# Nanobody design review: a DUF2513 domain-containing protein

The target is a DUF2513 domain-containing protein.

Target sequence: MKRNWDLIRLILIAVEENEDHNKTITDKDIPGHDPALVAYQMRLLKEAGLVDAHCVAFTSEPGECFVFSLTWEGHEFLDQIRSKTLWNKTVGVIQEKGLDLSFSTIKAAAAAVAKSLINF

Starting nanobody, numbered sequentially along the chain: EVQLVESGGGLVQAGDSLRLSCTASGRTSSIFSMAWFRQAPGKEREFVSVINAKAGLTDYADSVRGRFSISADSAKNTVYLQMNSLKPEDTAVYYCAVREAGTGGDYTDPKGYSHWGQGTQVTVSS

All structures and outcomes here are computational predictions, and none has been checked by experiment.

## CDR1 and CDR2 on the target's helix and loop

The first variant makes the substitution F32W in the binder's CDR1, where the phenylalanine rests against target A14, I25 and D29. It is predicted to be severely damaging. No reliable binding pose emerges, so the tryptophan's contacts cannot be read. The larger ring may be hard to accommodate among its present neighbours, and the starting design remains the current lead.

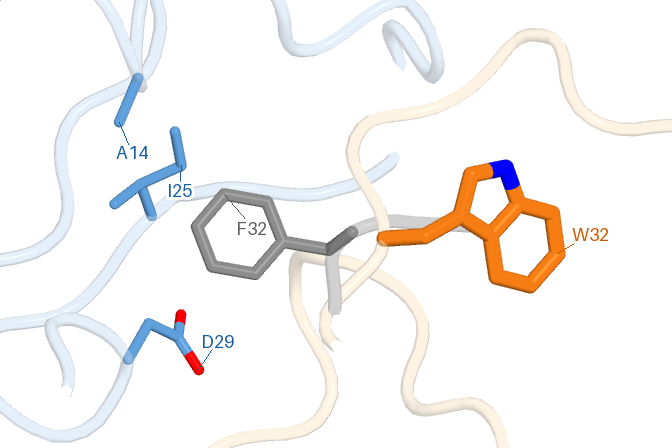
F32W laid onto the earlier pose beside target A14, I25 and D29, with the old side chain in gray, the new one in orange and target residues in blue. Throughout, dashed lines are the polar contacts of just the one model drawn; the text goes by what most predictions agree on, which may be fewer bonds.

The next variant combines F32Q with V50I in CDR2 and Y107D in CDR3. Besides the F32 contacts, this involves target P31, which both V50 and Y107 lean on, and the backbone of target G32, to which Y107 hydrogen bonds. The combination comes out far behind in the prediction, again without a dependable pose. Exchanging two aromatic rings for polar groups plausibly removes much of the nonpolar contact, although no single substitution can be blamed.

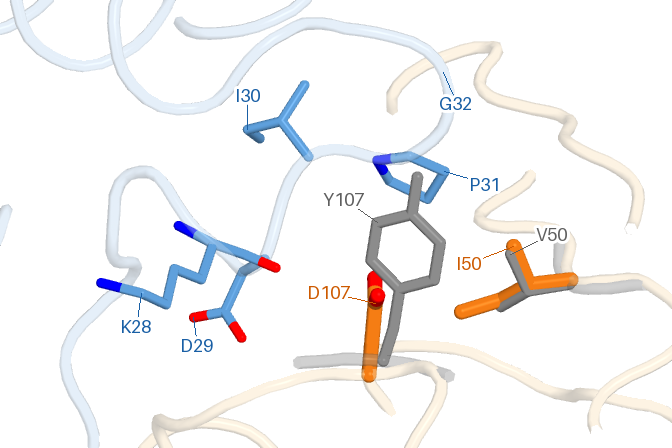
Y107D and V50I laid onto the earlier pose, near the target loop from K28 to G32.

A55M lengthens a CDR2 alanine that sits against I13 and A14 on a target helix. This is predicted to be deleterious. The model cannot place the variant with confidence, which leaves no contacts to explain the loss, and the starting design is kept.

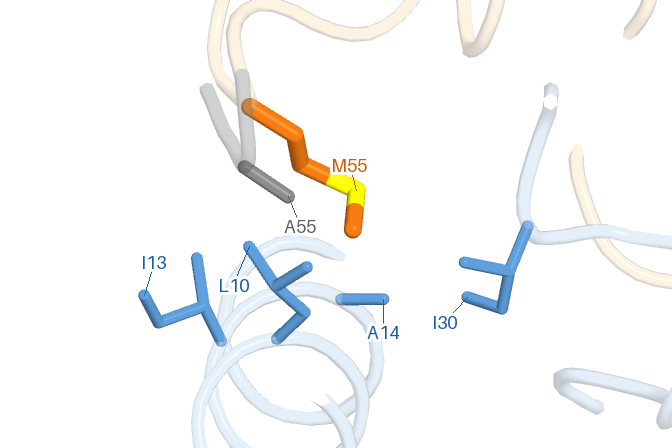
A55M with target L10, I13, A14 and I30.

## The interface edges and the contacts around P31

In CDR3, G105I adds a branched side chain where the glycine only grazes target K28. The substitution is predicted to be highly advantageous, and this variant becomes the current lead. I105 itself still only grazes K28. The new contacts appear elsewhere, as binder S29 packs against target E19 and binder K54 forms a salt bridge with it. Local contacts do not explain the gain; one possibility is that replacing a flexible glycine steadies CDR3.

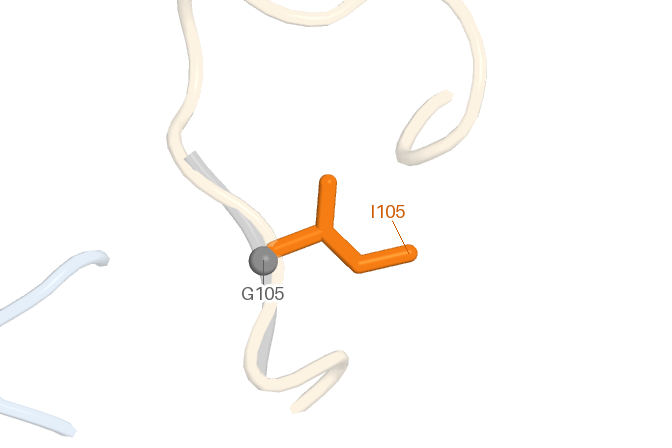
G105I, with no target residue close enough to be drawn.

S30R places an arginine in CDR1, where the serine makes marginal contact with target D20. The predicted effect is neutral, so the current lead stands. R30 forms a salt bridge with D20, while binder S29 loses target E19 and binder R99 loses a hydrogen bond to the backbone of target K28. These changes may simply offset each other.

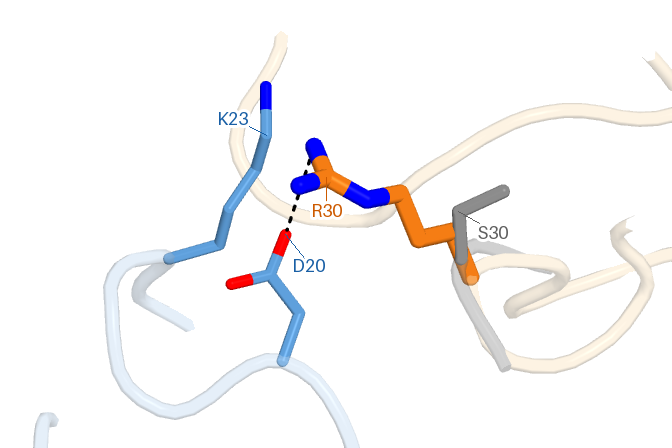
S30R beside target D20 and K23.

V50L and D59L together alter two CDR2 residues that lie against target P31, with D59 also reaching target G32. The pair is predicted to be strongly deleterious and yields no trustworthy pose. Leucine could crowd the loop at either position, or burying less charge may matter less than preserving local shape, but this variant cannot distinguish the possibilities.

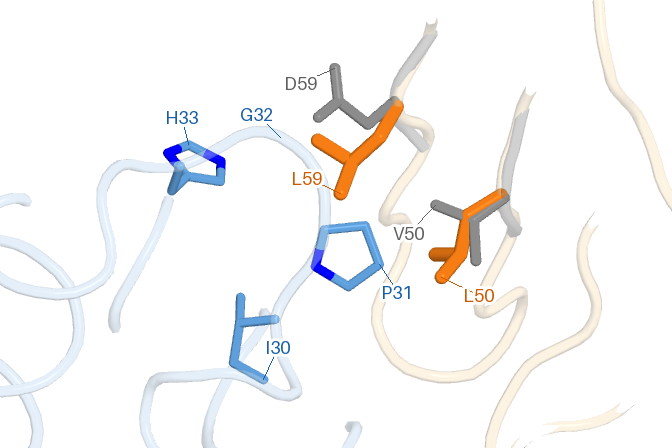
D59L and V50L laid onto the earlier pose, next to target I30, P31, G32 and H33.

S30R and A55M are then applied together to the current lead, in which S30 skims target D20 and A55 meets target I13 and A14. This variant comes out ahead in the prediction, and both substitutions are carried forward. M55 keeps the alanine's contacts and extends to target L10. R30 here lies near the like charge of target K23, and three other packing contacts drop away: binder S29 with target E19, L57 with target I30, and D59 with target P31.

Because S30R alone is neutral on the same background, methionine covering the nonpolar helix face is the likelier source of the gain. Yet A55M loses ground in the starting design, so its value seems to depend on I105, R30 or both.

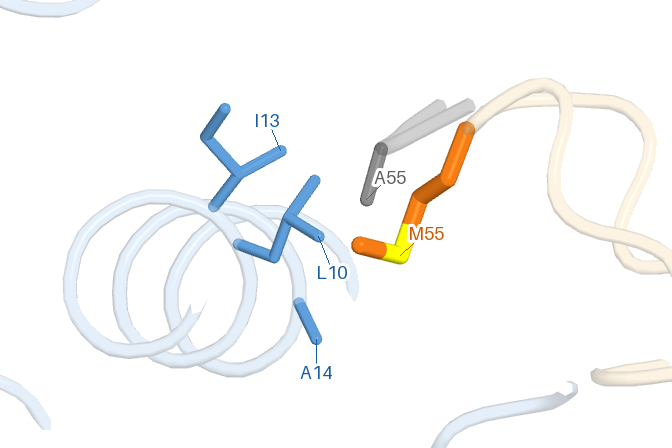
A55M against target L10, I13 and A14.

## CDR3 and the neighbouring CDR1 and CDR2 sites

A101Y and I105H change two CDR3 residues with only light contacts: A101 lies near target N18, K23, T24, I25 and D29, and I105 near target K28. The variant is predicted to be very damaging. Y101 packs against target E17, N18 and I25 and hydrogen bonds to the E17 backbone, while H105 remains peripheral. However, binder G102 loses its backbone hydrogen bond to target D29, and M55 loses target I13. The tyrosine may gain its contacts by displacing the loop, though giving up the beneficial isoleucine could also account for the result.

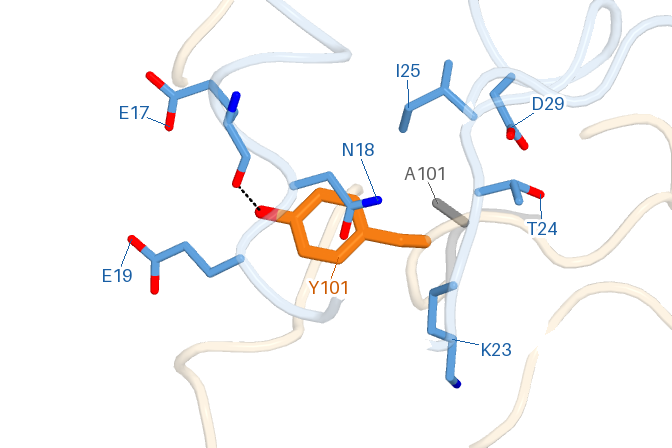
A101Y among target E17, N18, E19, K23, T24, I25 and D29.

The next variant brings together F32W, N52L and D106Y, one in each CDR. In the current lead, F32 rests on target I25 and D29, N52 brushes target P31, and D106 brushes target K28 and P35. The set is predicted to be beneficial and becomes the current lead.

W32 spans target A14, N18, I25 and D29 and hydrogen bonds to the D29 backbone. L52 settles against P31, and Y106 against K28 and P35. Leucine and tyrosine offer surfaces well suited to proline rings and the aliphatic part of a lysine, but the credit cannot be divided among the three. F32W alone is severely damaging in the starting design, so the tryptophan appears to need its new surroundings.

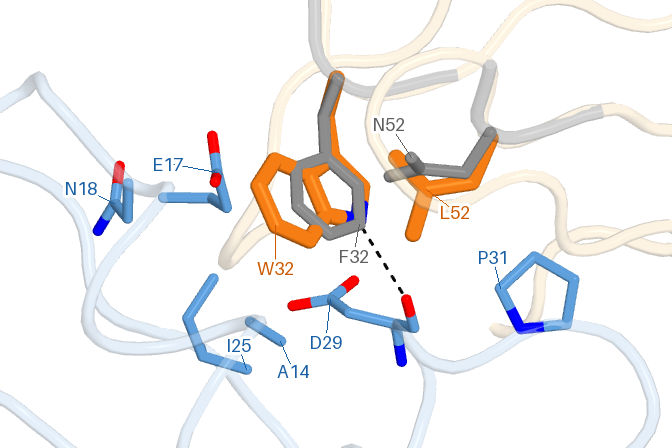
F32W and N52L with target A14, E17, N18, I25, D29 and P31.

## CDR2 packing and the charged contacts

L57S and E100G shorten two binder side chains: L57 packs against target P31, and E100 forms a salt bridge with target K23. The prediction puts this variant far behind. S57 barely reaches target L10 and P31, and G100 has no persistent contact. Binder K54 trades its packing on target E17 for a salt bridge with E19, D59 regains target P31, and R99 loses its hydrogen bond to target K28. Removing a nonpolar contact and a charge pair at once is the likely cost.

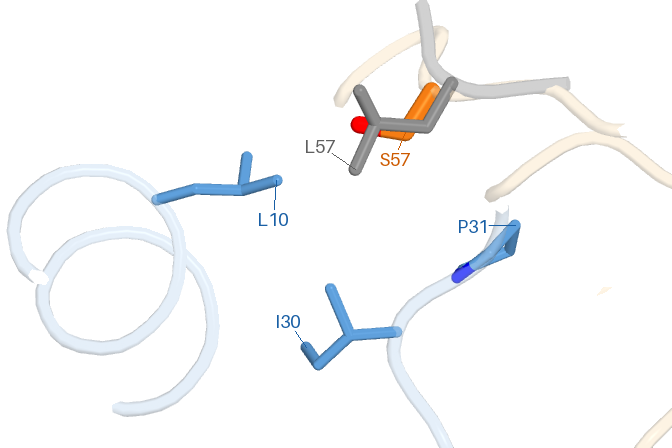
L57S beside target L10, I30 and P31.

L52R and Y107S replace two binder residues that flank target P31, with Y107 also bonding to the backbone of target G32. They are predicted to be tolerated, with no real change, and the current lead is retained. R52 stays against P31 and adds a salt bridge to target E17, which binder M55 now touches too. S107 makes no lasting contact, and the bond from binder R99 to target K28 is lost. The arginine may compensate for the missing tyrosine, so this result does not show that Y107 is dispensable on its own.

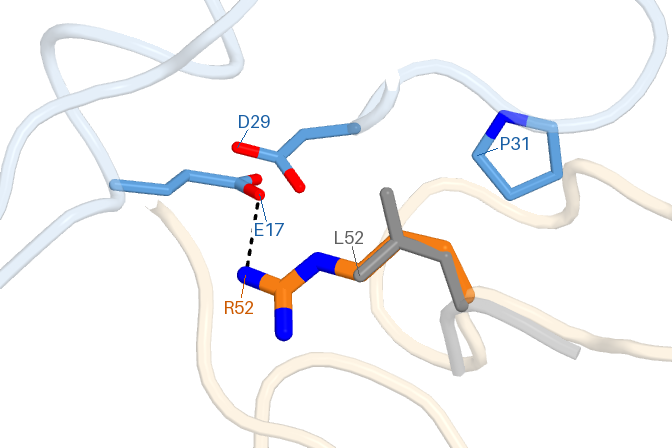
L52R with target E17, D29 and P31.

L57N is paired with A101G, altering the binder leucine on target P31 and the alanine that lightly contacts target K23, T24, I25 and D29. This is predicted to be deleterious. N57 packs on target L10 in place of P31, while G101 keeps the same faint contacts. Binder W32 loses target N18, and K54 again shifts from target E17 to E19 as D59 picks up P31. A polar side chain may suit this nonpolar patch poorly, and the glycine may loosen CDR3.

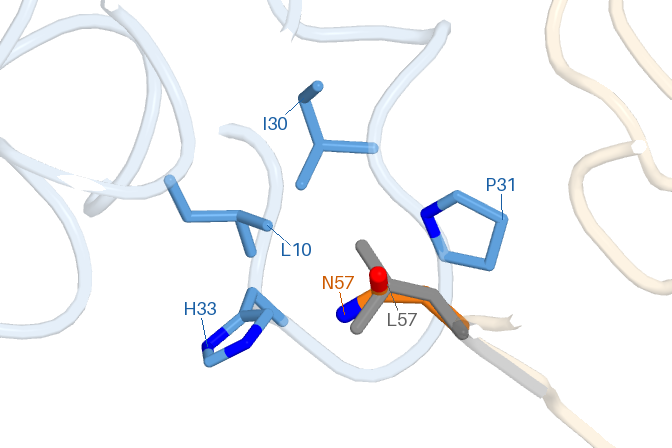
L57N among target L10, I30, P31 and H33.

K54Y, L57I and A101Y come next. Binder K54 lies against target E17, L57 against target P31, and A101 close to target K23 through I25 and D29. Together they are predicted to be severely damaging. Y54 keeps the E17 contact, I57 touches both L10 and P31, and Y101 packs on K23. Although binder D59 also gains P31, G102 loses its backbone hydrogen bonds to both target T24 and D29. This echoes the earlier Y101 variant and suggests that the ring disturbs the adjacent backbone, though the CDR2 substitutions may contribute.

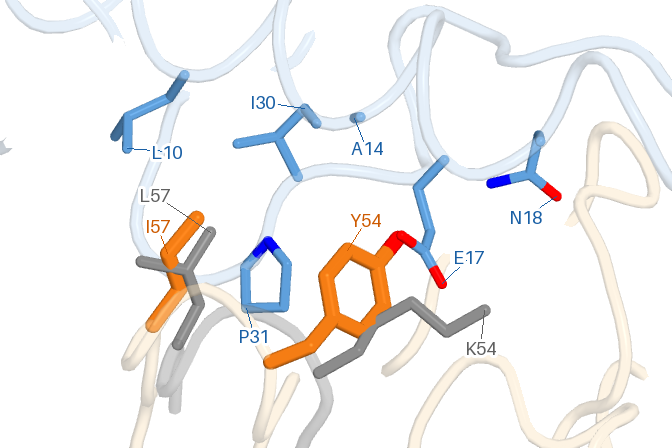
L57I and K54Y with target L10, A14, E17, N18, I30 and P31.

R99K exchanges one basic residue for another in CDR3, where the arginine forms a salt bridge with target D29 and a hydrogen bond to the backbone of target K28. The substitution is predicted to be neutral and is not adopted. K99 preserves the salt bridge without the hydrogen bond, which suggests that the charge pairing is the more important of the two.

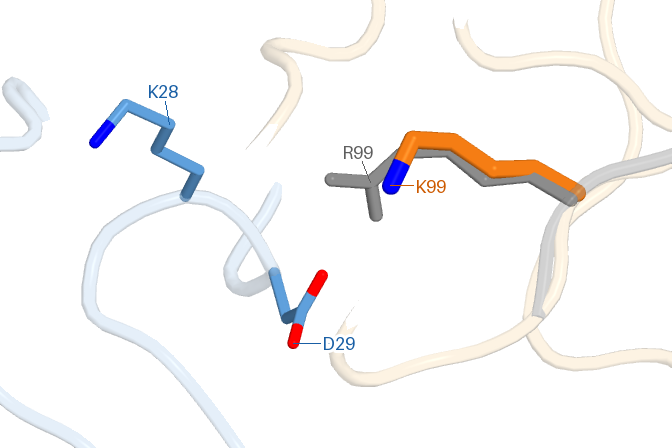
R99K beside target K28 and D29.

## The CDR3 rim and its neighbours

K54R, I105D and Y106W involve the binder lysine on target E17, the isoleucine at the edge of target K28, and the tyrosine on K28 and P35. The variant comes out behind in the prediction. R54 retains E17 and adds a hydrogen bond to its backbone, W106 keeps the tyrosine's partners, and D105 only grazes K28. The sole contact lost is the bond from binder R99 to K28, which R99K suggests is minor. The contacts therefore explain little, and the loss of I105 is a plausible but unisolated cause.

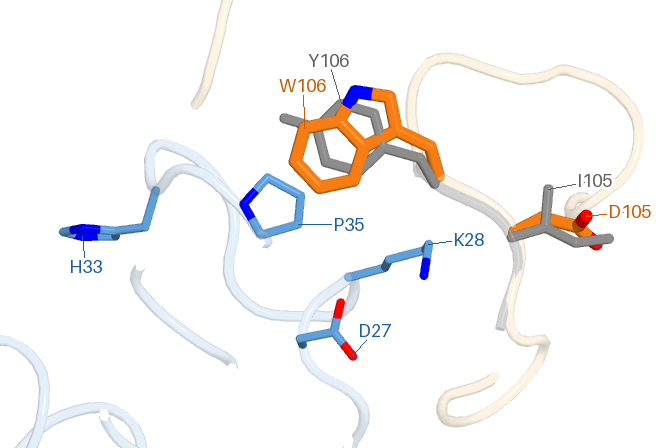
Y106W and I105D near target D27, K28, H33 and P35.

T58L and A101R enlarge two lightly engaged binder residues, T58 beside target P31 and G32, and A101 beside target K23, T24, I25 and D29. The pair is predicted to be damaging. L58 adds no firm contact. R101 packs on K23 and I25 and hydrogen bonds to target N18, while binder W32 loses N18. The arginine may be competing with the tryptophan for space, and it also brings positive charge close to K23.

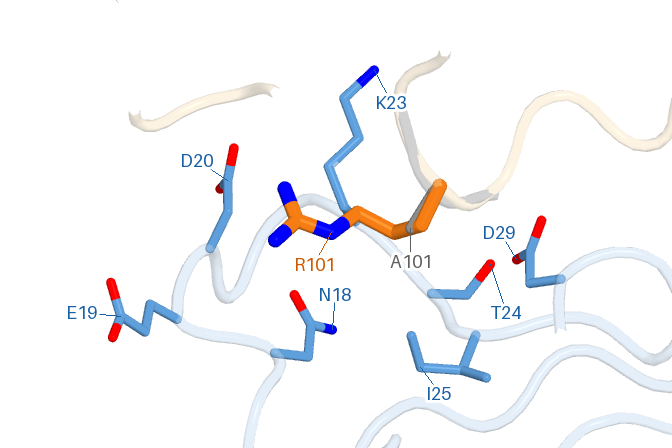
A101R among target N18, E19, D20, K23, T24, I25 and D29.

L52I and G104F change the binder leucine on target P31 and a CDR3 glycine that skirts target T26 and K28. In the prediction, this variant falls behind the current lead. I52 keeps P31, F104 reaches target F66, binder D59 gains P31, and binder T103 adds a backbone hydrogen bond to T26. These added contacts do not account for a loss. The loop may need glycine at 104, or isoleucine may fit less well at 52.

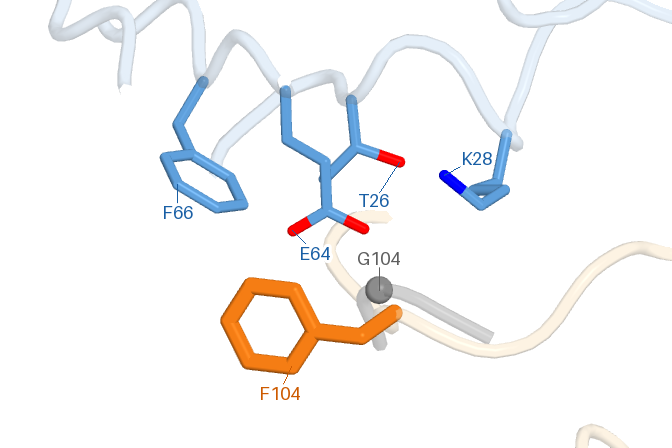
G104F with target T26, K28, E64 and F66.

R30Y is combined with A101Y. In the current lead, R30 forms a salt bridge with target D20 while lying near K23, and A101 lightly contacts target K23, T24, I25 and D29. The variant is predicted to be deleterious. Y30 barely reaches D20, and Y101 packs on target N18, K23 and I25, with binder W32 again losing N18. Both the missing salt bridge and crowding around position 101 are reasonable explanations.

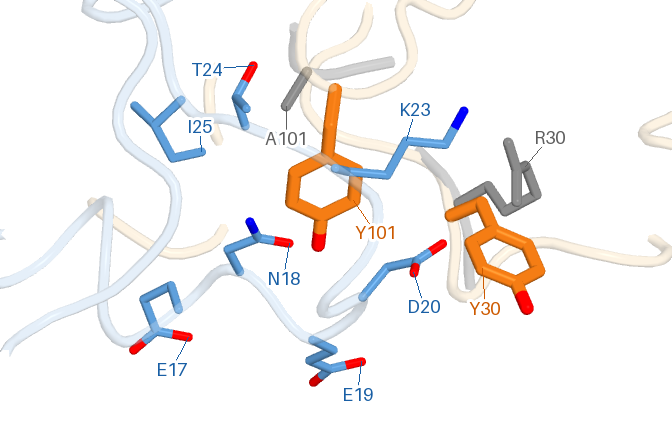
A101Y and R30Y with the target residues from E17 to D20 and from K23 to I25.

## What the target wants from a binder

The best design overall carries S30R, F32W, N52L, A55M, G105I and D106Y. It has a confidently modelled interface and comes out far ahead of the starting nanobody in the prediction.

Final sequence: EVQLVESGGGLVQAGDSLRLSCTASGRTSRIWSMAWFRQAPGKEREFVSVILAKMGLTDYADSVRGRFSISADSAKNTVYLQMNSLKPEDTAVYYCAVREAGTGIYYTDPKGYSHWGQGTQVTVSS

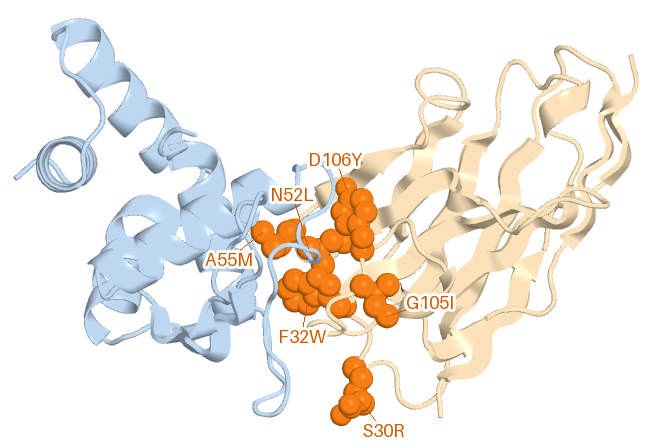
The whole final complex, with the target in pale blue, the binder in pale orange and the side chains that differ from the start as orange spheres.

The predictions favor nonpolar coverage of the target's helix face and prolines. Binder M55 covers target L10, I13 and A14, and W32 bridges A14, N18, I25 and D29, although both substitutions succeed only alongside other changes. Target P31 is surrounded by binder V50, L52, L57 and Y107, while Y106 covers target K28 and P35. Isoleucine at binder position 105 gives the clearest single gain despite making almost no contact.

Around this packing, the favored design keeps a basic residue at 99 for target D29, E100 for target K23, R30 near target D20, and the G102 backbone bonded to target T24 and D29. Alanine is the safest choice at 101, since every variant with tyrosine, arginine or glycine there loses ground. Variants with polar residues at 57 or 105, or with a changed V50, also fare poorly. All of these losses involve several substitutions at once, so they are cautions and not firm rules. Above all, the predictions argue against adding bulk where it comes at the expense of the G102 backbone bonds or the packing of W32.